Engineer: The target is a late competence development ComFB family protein from Thermithiobacillus: MEFENVHNYFEHLVFNQVRKQLQDVSQDFCEDVACVALNSLPPRYVRQSVDLLFYMSIEESKEMEGRVEAAVTQAIEYVSTRMRDREGI

The starting binder is a nanobody: EVQLLESGGGLVQPGGSLRLSCAASGRISGIIIMAWFRQAPGKERELVSEIIVGRIIYYADSVKGRFTISRDNSKNTLYLQMNSLKPEDTAVYYCNAISYLNNEISNYWGQGTLVTVSS

Predicted complex (target, then binder):
Amino acid sequence: MEFENVHNYFEHLVFNQVRKQLQDVSQDFCEDVACVALNSLPPRYVRQSVDLLFYMSIEESKEMEGRVEAAVTQAIEYVSTRMRDREGI
Amino acid sequence: EVQLLESGGGLVQPGGSLRLSCAASGRISGIIIMAWFRQAPGKERELVSEIIVGRIIYYADSVKGRFTISRDNSKNTLYLQMNSLKPEDTAVYYCNAISYLNNEISNYWGQGTLVTVSS
């Protein structure tokens, strides 16, 4: 039994935002940011063939993209603050 | 071992300006944060300004509107433009960089450059 069509809705969106906001930054930092961002968003699992997702309005899509963008920005600040705290600075 | 080297300090009158520079003696990969700290005699070192991932900039309240941090990515050089200098800005200024690579955090400090603001 395979579960290839079940995904977290936000994964692809977060990964794209991390690529847009972070350039020339280590893979480790980007992955930490992605995890924090995903954990700050509500759990939303979808089946790839569900038509409801393909009929999302332009307004709903823009709102969702804005939430993901903000989540990634906040995650960058959170991870960076944790690095300073670990160095005692 | 890579070290940071500050330059541009000196003696200046109140209201004057100075521009500090910070360069690395070698290549630092995975830089996340670059910052300026300062330490006045008898006081603890304090954060003056920082750039996080080249995008998010912080200034201490005491320098907002007077100091400008910037970074030249092509030279990997950090700058601090200090305008409207006050006697309270007298301190040794230190450059700081934090890198995060291969699950390791590395912290780099310069030796400092003295800024004296005096009549």

Where do they meet?

Analyst: On a mostly helical surface. Numbering sequentially along each chain, binder CDR1 touches target F29, S80, M83 and R84, while CDR2 reaches from Q21 and L22 to I76, E77 and R84. CDR3 spans the regions around S26 and E87, and the framework meets I89. All structures and effects on binding here are computed, not measured.

Engineer: What does I56H do in CDR2?

Analyst: It is predicted to leave binding about the same. Isoleucine packs against target I76 and E77, whereas histidine touches I76 and T73 and hydrogen-bonds to the T73 backbone. Binder R55 also loses target Q21. Gains and losses may cancel, and the starting design remains the running best.

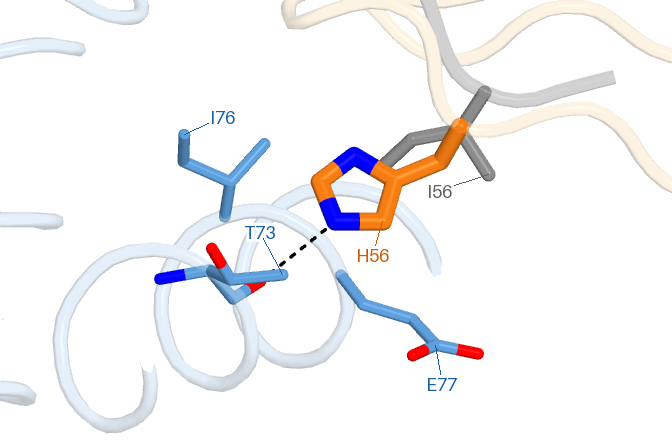
I56H is shown near target T73, I76 and E77, with the old side chain gray, the new one orange and target residues blue. The close-ups each come from a single predicted structure, whose polar contacts are dashed; the text counts only contacts that most of the models share.

Engineer: And I32D, in CDR1?

Analyst: That is predicted to impair binding, so I32 stays. It rests against target F29 and M83, which probably make poor neighbours for a charge. The mutant has no reliable pose to confirm this.

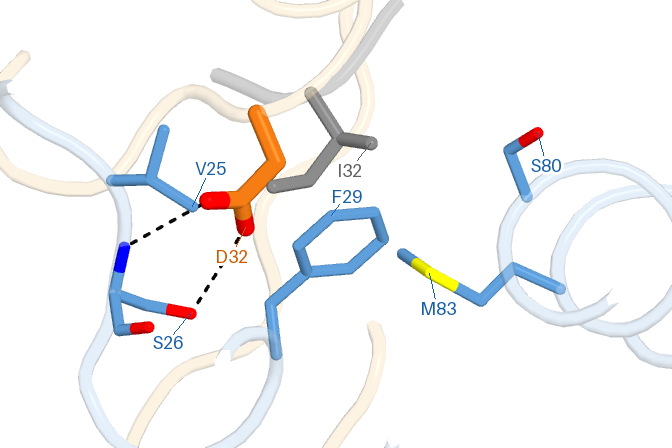
I32D is shown with target F29, S80 and M83.

Engineer: What about the opposite charge, I32K?

Analyst: Lysine is predicted to impair binding severely and is dropped. Its placement is uncertain, but either charge seems ill suited to that hydrophobic patch.

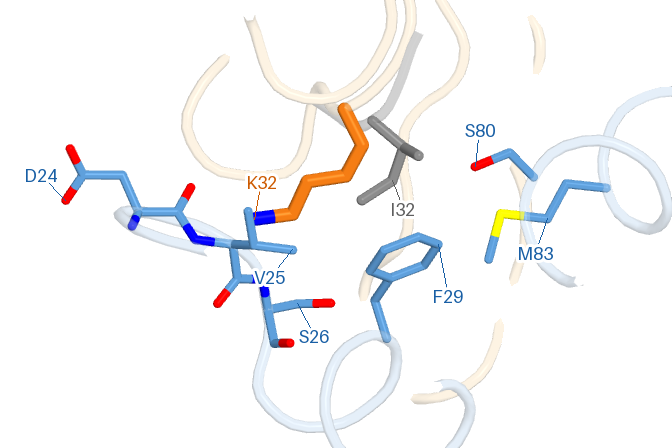
I32K is laid onto the earlier design's pose, near target F29 and M83.

Engineer: How does a mutant combining I32Y, I56N and Y100V fare?

Analyst: It is predicted to impair binding greatly, and none is kept. The original I32 and CDR3's Y100 both touch target F29 and M83, and I56 covers I76 and E77. Without a dependable pose or these substitutions taken singly, the blame cannot be assigned.

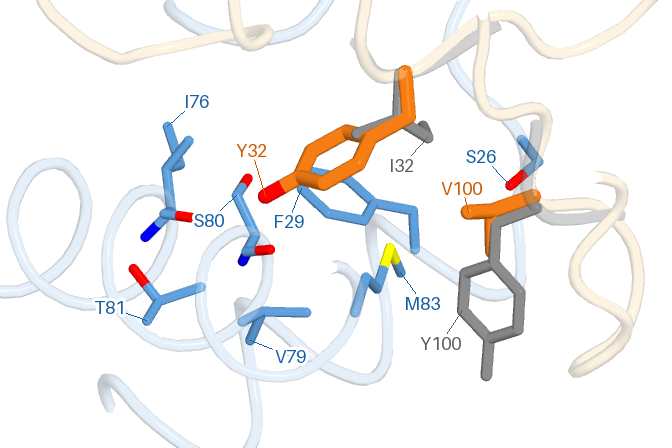
Y100V and I32Y are laid onto the earlier design's pose, near target S26, F29 and M83.

Engineer: And I32R alone?

Analyst: Arginine is predicted to impair binding sharply, again with no trustworthy pose. Like aspartate and lysine, it presumably brings charge where target F29 and M83 favor a nonpolar partner. I32 remains.

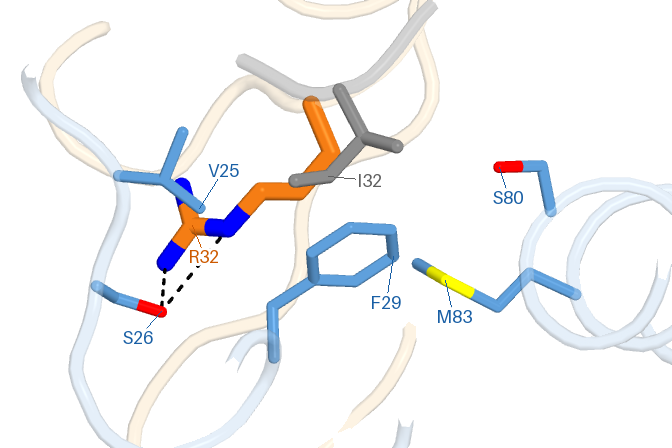
I32R appears beside target F29, S80 and M83.

Engineer: What happens with L101D in CDR3?

Analyst: Predicted binding is essentially unchanged. Leucine only grazes target S26 and D28, and aspartate lies against S26. This peripheral position apparently tolerates a charge, but the substitution is not adopted.

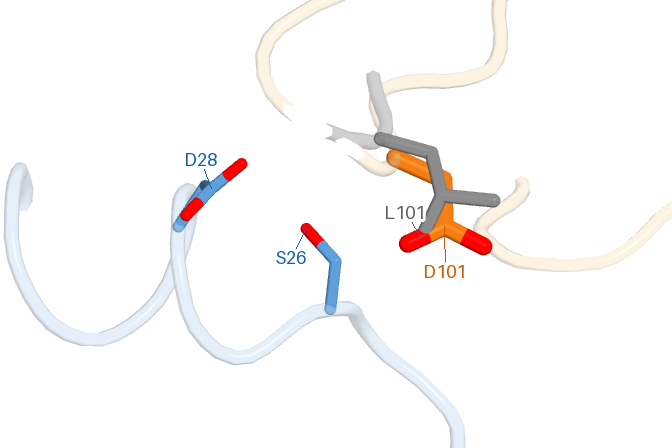
L101D is shown with target S26 and D28.

Engineer: What about V53M, N102Y and I105N together?

Analyst: The trio is predicted to impair binding heavily and is discarded. In the running best, CDR2's V53 meets target L22 and F29. In CDR3, N102 makes a backbone hydrogen bond with target D28, and I105 lies against M83, R86 and E87. The mutant's pose is too uncertain to show which change matters.

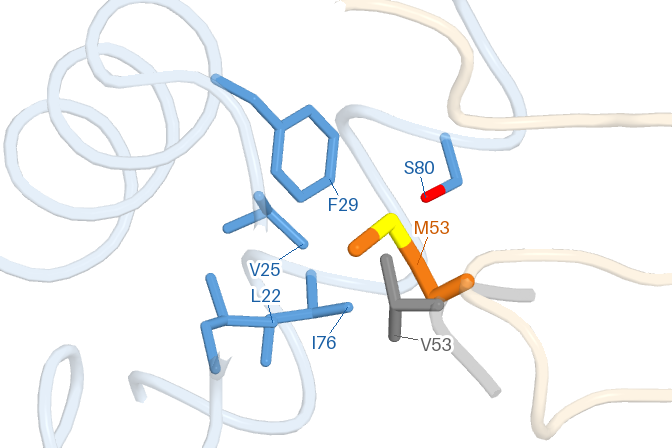
V53M is shown near target L22, V25 and F29.

Engineer: And I98L, L101S and I105V, all in CDR3?

Analyst: Together they are predicted to improve binding, and this mutant becomes the running best. Position 98 shifts from target R84 to M83 and E87. V105 retains M83 and E87 but releases R86, while S101, like leucine, only brushes S26 and D28. The reshaped hydrophobic pair may fit the helix better, though no substitution can be credited individually.

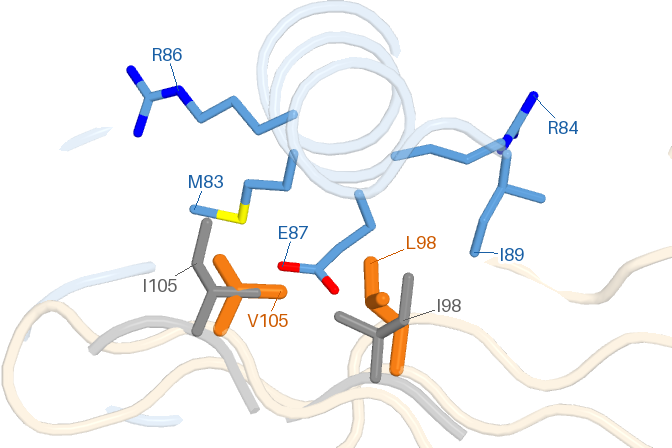
I105V and I98L are shown with target M83, R84, R86 and E87.

Engineer: What does V53Y do on that background?

Analyst: It is predicted to impair binding markedly, so valine stays. V53 nestles among target L22, F29 and I76. Tyrosine may be too large for that space, although no reliable pose emerges.

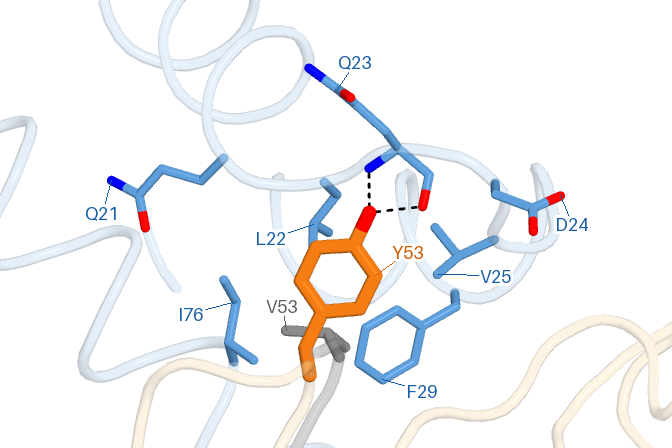
V53Y appears among target L22, F29 and I76.

Engineer: And E50Q in CDR2?

Analyst: Glutamine is predicted to preserve binding. The salt bridge to target R84 becomes a hydrogen bond, and binder I52 gains contact with target E77. A neutral polar partner for R84 seems sufficient, but the running best keeps E50.

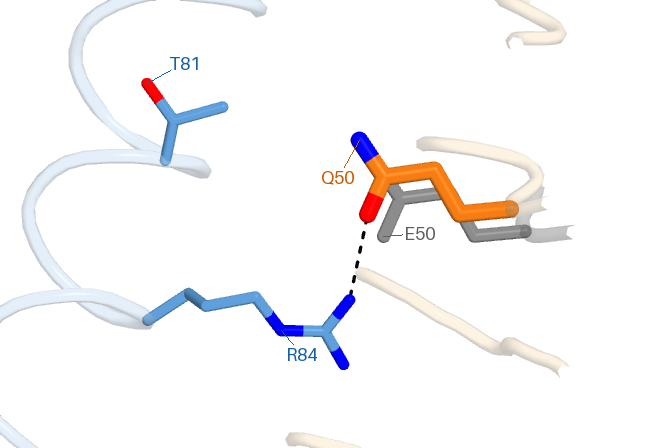
E50Q is shown with target T81 and R84.

Engineer: How about G30N, I52P and S101V?

Analyst: This combination is predicted to impair binding badly and is set aside. CDR1's G30 and CDR3's S101 skim the target around S26, while I52 rests on S80. Proline could distort CDR2, but that is conjecture given simultaneous changes and an unresolved pose.

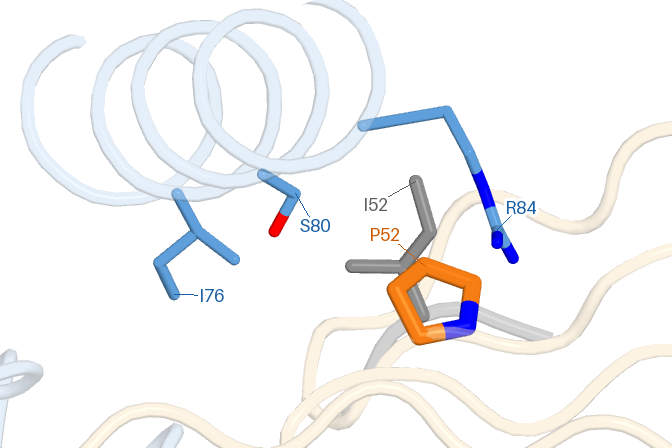
I52P is shown near target I76, S80 and R84.

Engineer: And I32H with L98G and Y100L?

Analyst: These are predicted to impair binding greatly, leaving the running best unchanged. All three original side chains touch target M83, so its covering may be disrupted. No credible pose is available, and their effects cannot be separated.

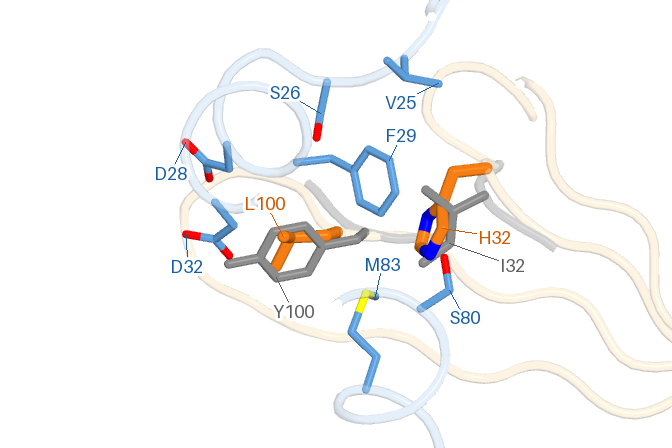
Y100L and I32H appear with target S26, F29 and M83.

Engineer: What does R55G do in CDR2?

Analyst: It is predicted to improve binding and is carried forward. Arginine touches and hydrogen-bonds to target Q21, whereas glycine makes no lasting contact. Its neighbours shift: binder I52 trades target S80 for E77, V53 trades I76 for V25, and I56 gains T73. Glycine's backbone freedom may let the loop settle more favorably.

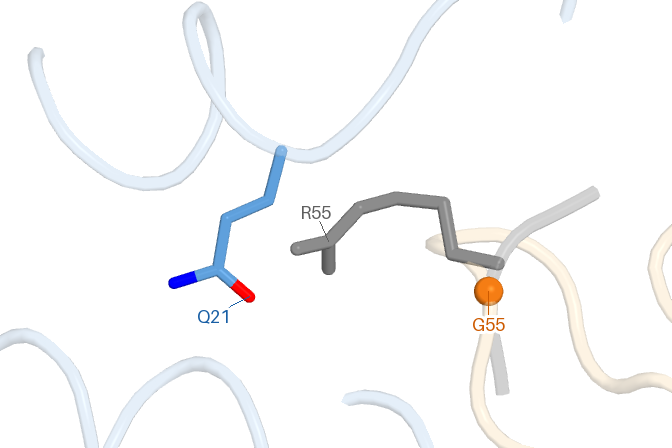
R55G is shown beside target Q21.

Engineer: And nearby, Y58N?

Analyst: Asparagine is predicted to improve binding and joins the running best. Tyrosine has no stable target contact, but the shorter amide hydrogen-bonds to target E77, plausibly supplying a well-placed donor for that carboxylate. Binder N107 also gains contact with target I89.

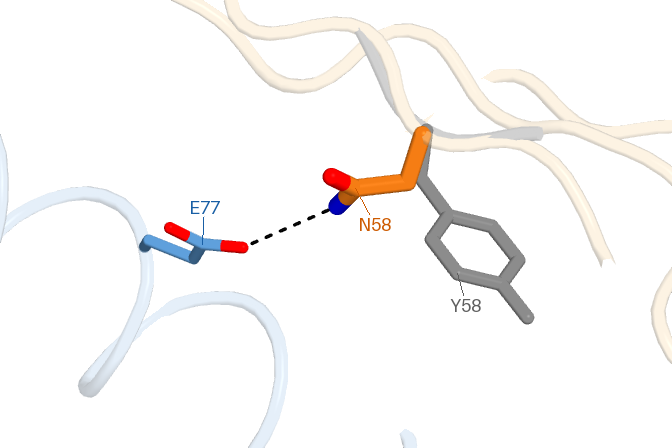
Y58N is shown beside target E77.

Engineer: What about Y100E in CDR3?

Analyst: This substitution is predicted to improve binding and is kept. Tyrosine makes a backbone hydrogen bond with target S26 and packs against D28, F29 and M83. Glutamate hydrogen-bonds to S26 and retains only M83 from that packing. Binder V53 also loses target V25, and N103 its backbone bond with D28. A carboxylate can suit serine, but the contacts do not fully explain the gain.

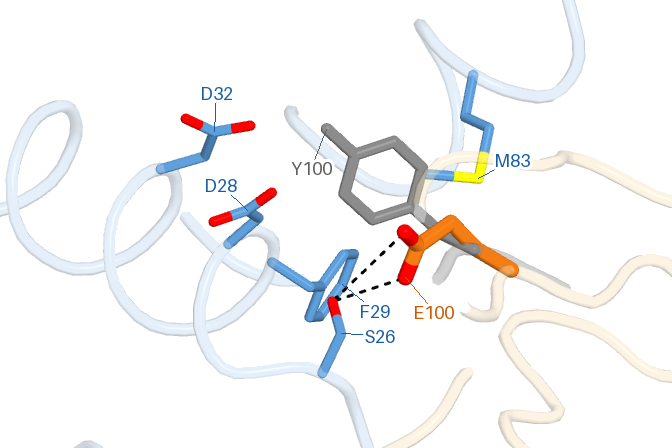
Y100E appears with target S26, D28, F29 and M83.

Engineer: And V53G?

Analyst: Glycine here is predicted to impair binding severely, so V53 stays. Packing against target L22 and F29 gives way to a glancing touch on I76, and binder I56 loses I76. New contacts from binder E100 and N103 apparently cannot compensate. Taken with tyrosine, this suggests the spot needs a modest hydrophobic side chain.

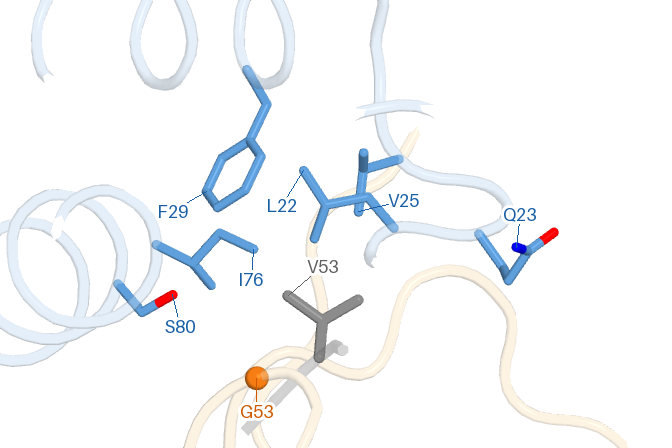
V53G is shown near target L22, F29 and I76.

Engineer: What about G54F, next door?

Analyst: It is predicted to impair binding strongly and is not retained. Glycine scarcely meets target Q21 and L22, while phenylalanine packs against Q21, T73 and I76. The added contacts do not explain the loss, but the loop may need glycine's flexibility or small size.

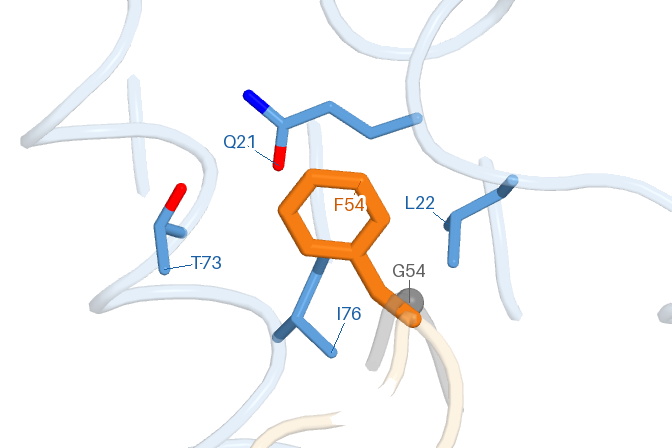
G54F appears with target Q21, L22, T73 and I76.

Engineer: Which design is best overall?

Analyst: The one carrying R55G, Y58N, I98L, Y100E, L101S and I105V: EVQLLESGGGLVQPGGSLRLSCAASGRISGIIIMAWFRQAPGKERELVSEIIVGGIINYADSVKGRFTISRDNSKNTLYLQMNSLKPEDTAVYYCNALSESNNEVSNYWGQGTLVTVSS

It is predicted to bind far better than the start, with a confidently modelled interface.

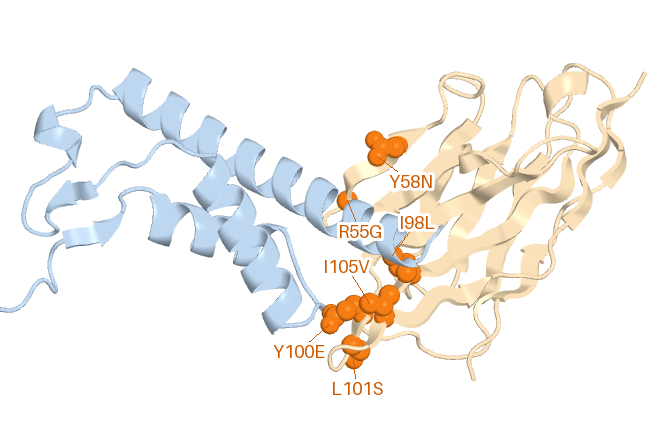
The final complex shows the target in pale blue and the binder in pale orange, with side chains that differ from the start as orange spheres.

Engineer: What does this target want from a binder?

Analyst: The predictions favor compact hydrophobic side chains on its nonpolar patches: binder I32 against target F29 and M83, V53 against L22 and F29, and L98 and V105 around M83 and E87. Binder I33 against target S80 and R84, and framework F37 and W109 against I89, extend that packing, though none is varied here.

They also favor polar partners: binder glutamate or glutamine at 50 for target R84, N58 for E77, and E100 for S26. Glycine suits binder positions 54 and 55, while 56 and 101 allow some variation. They disfavor charge at binder position 32, either a bulky ring or no side chain at 53, and phenylalanine at 54, even though it adds contacts.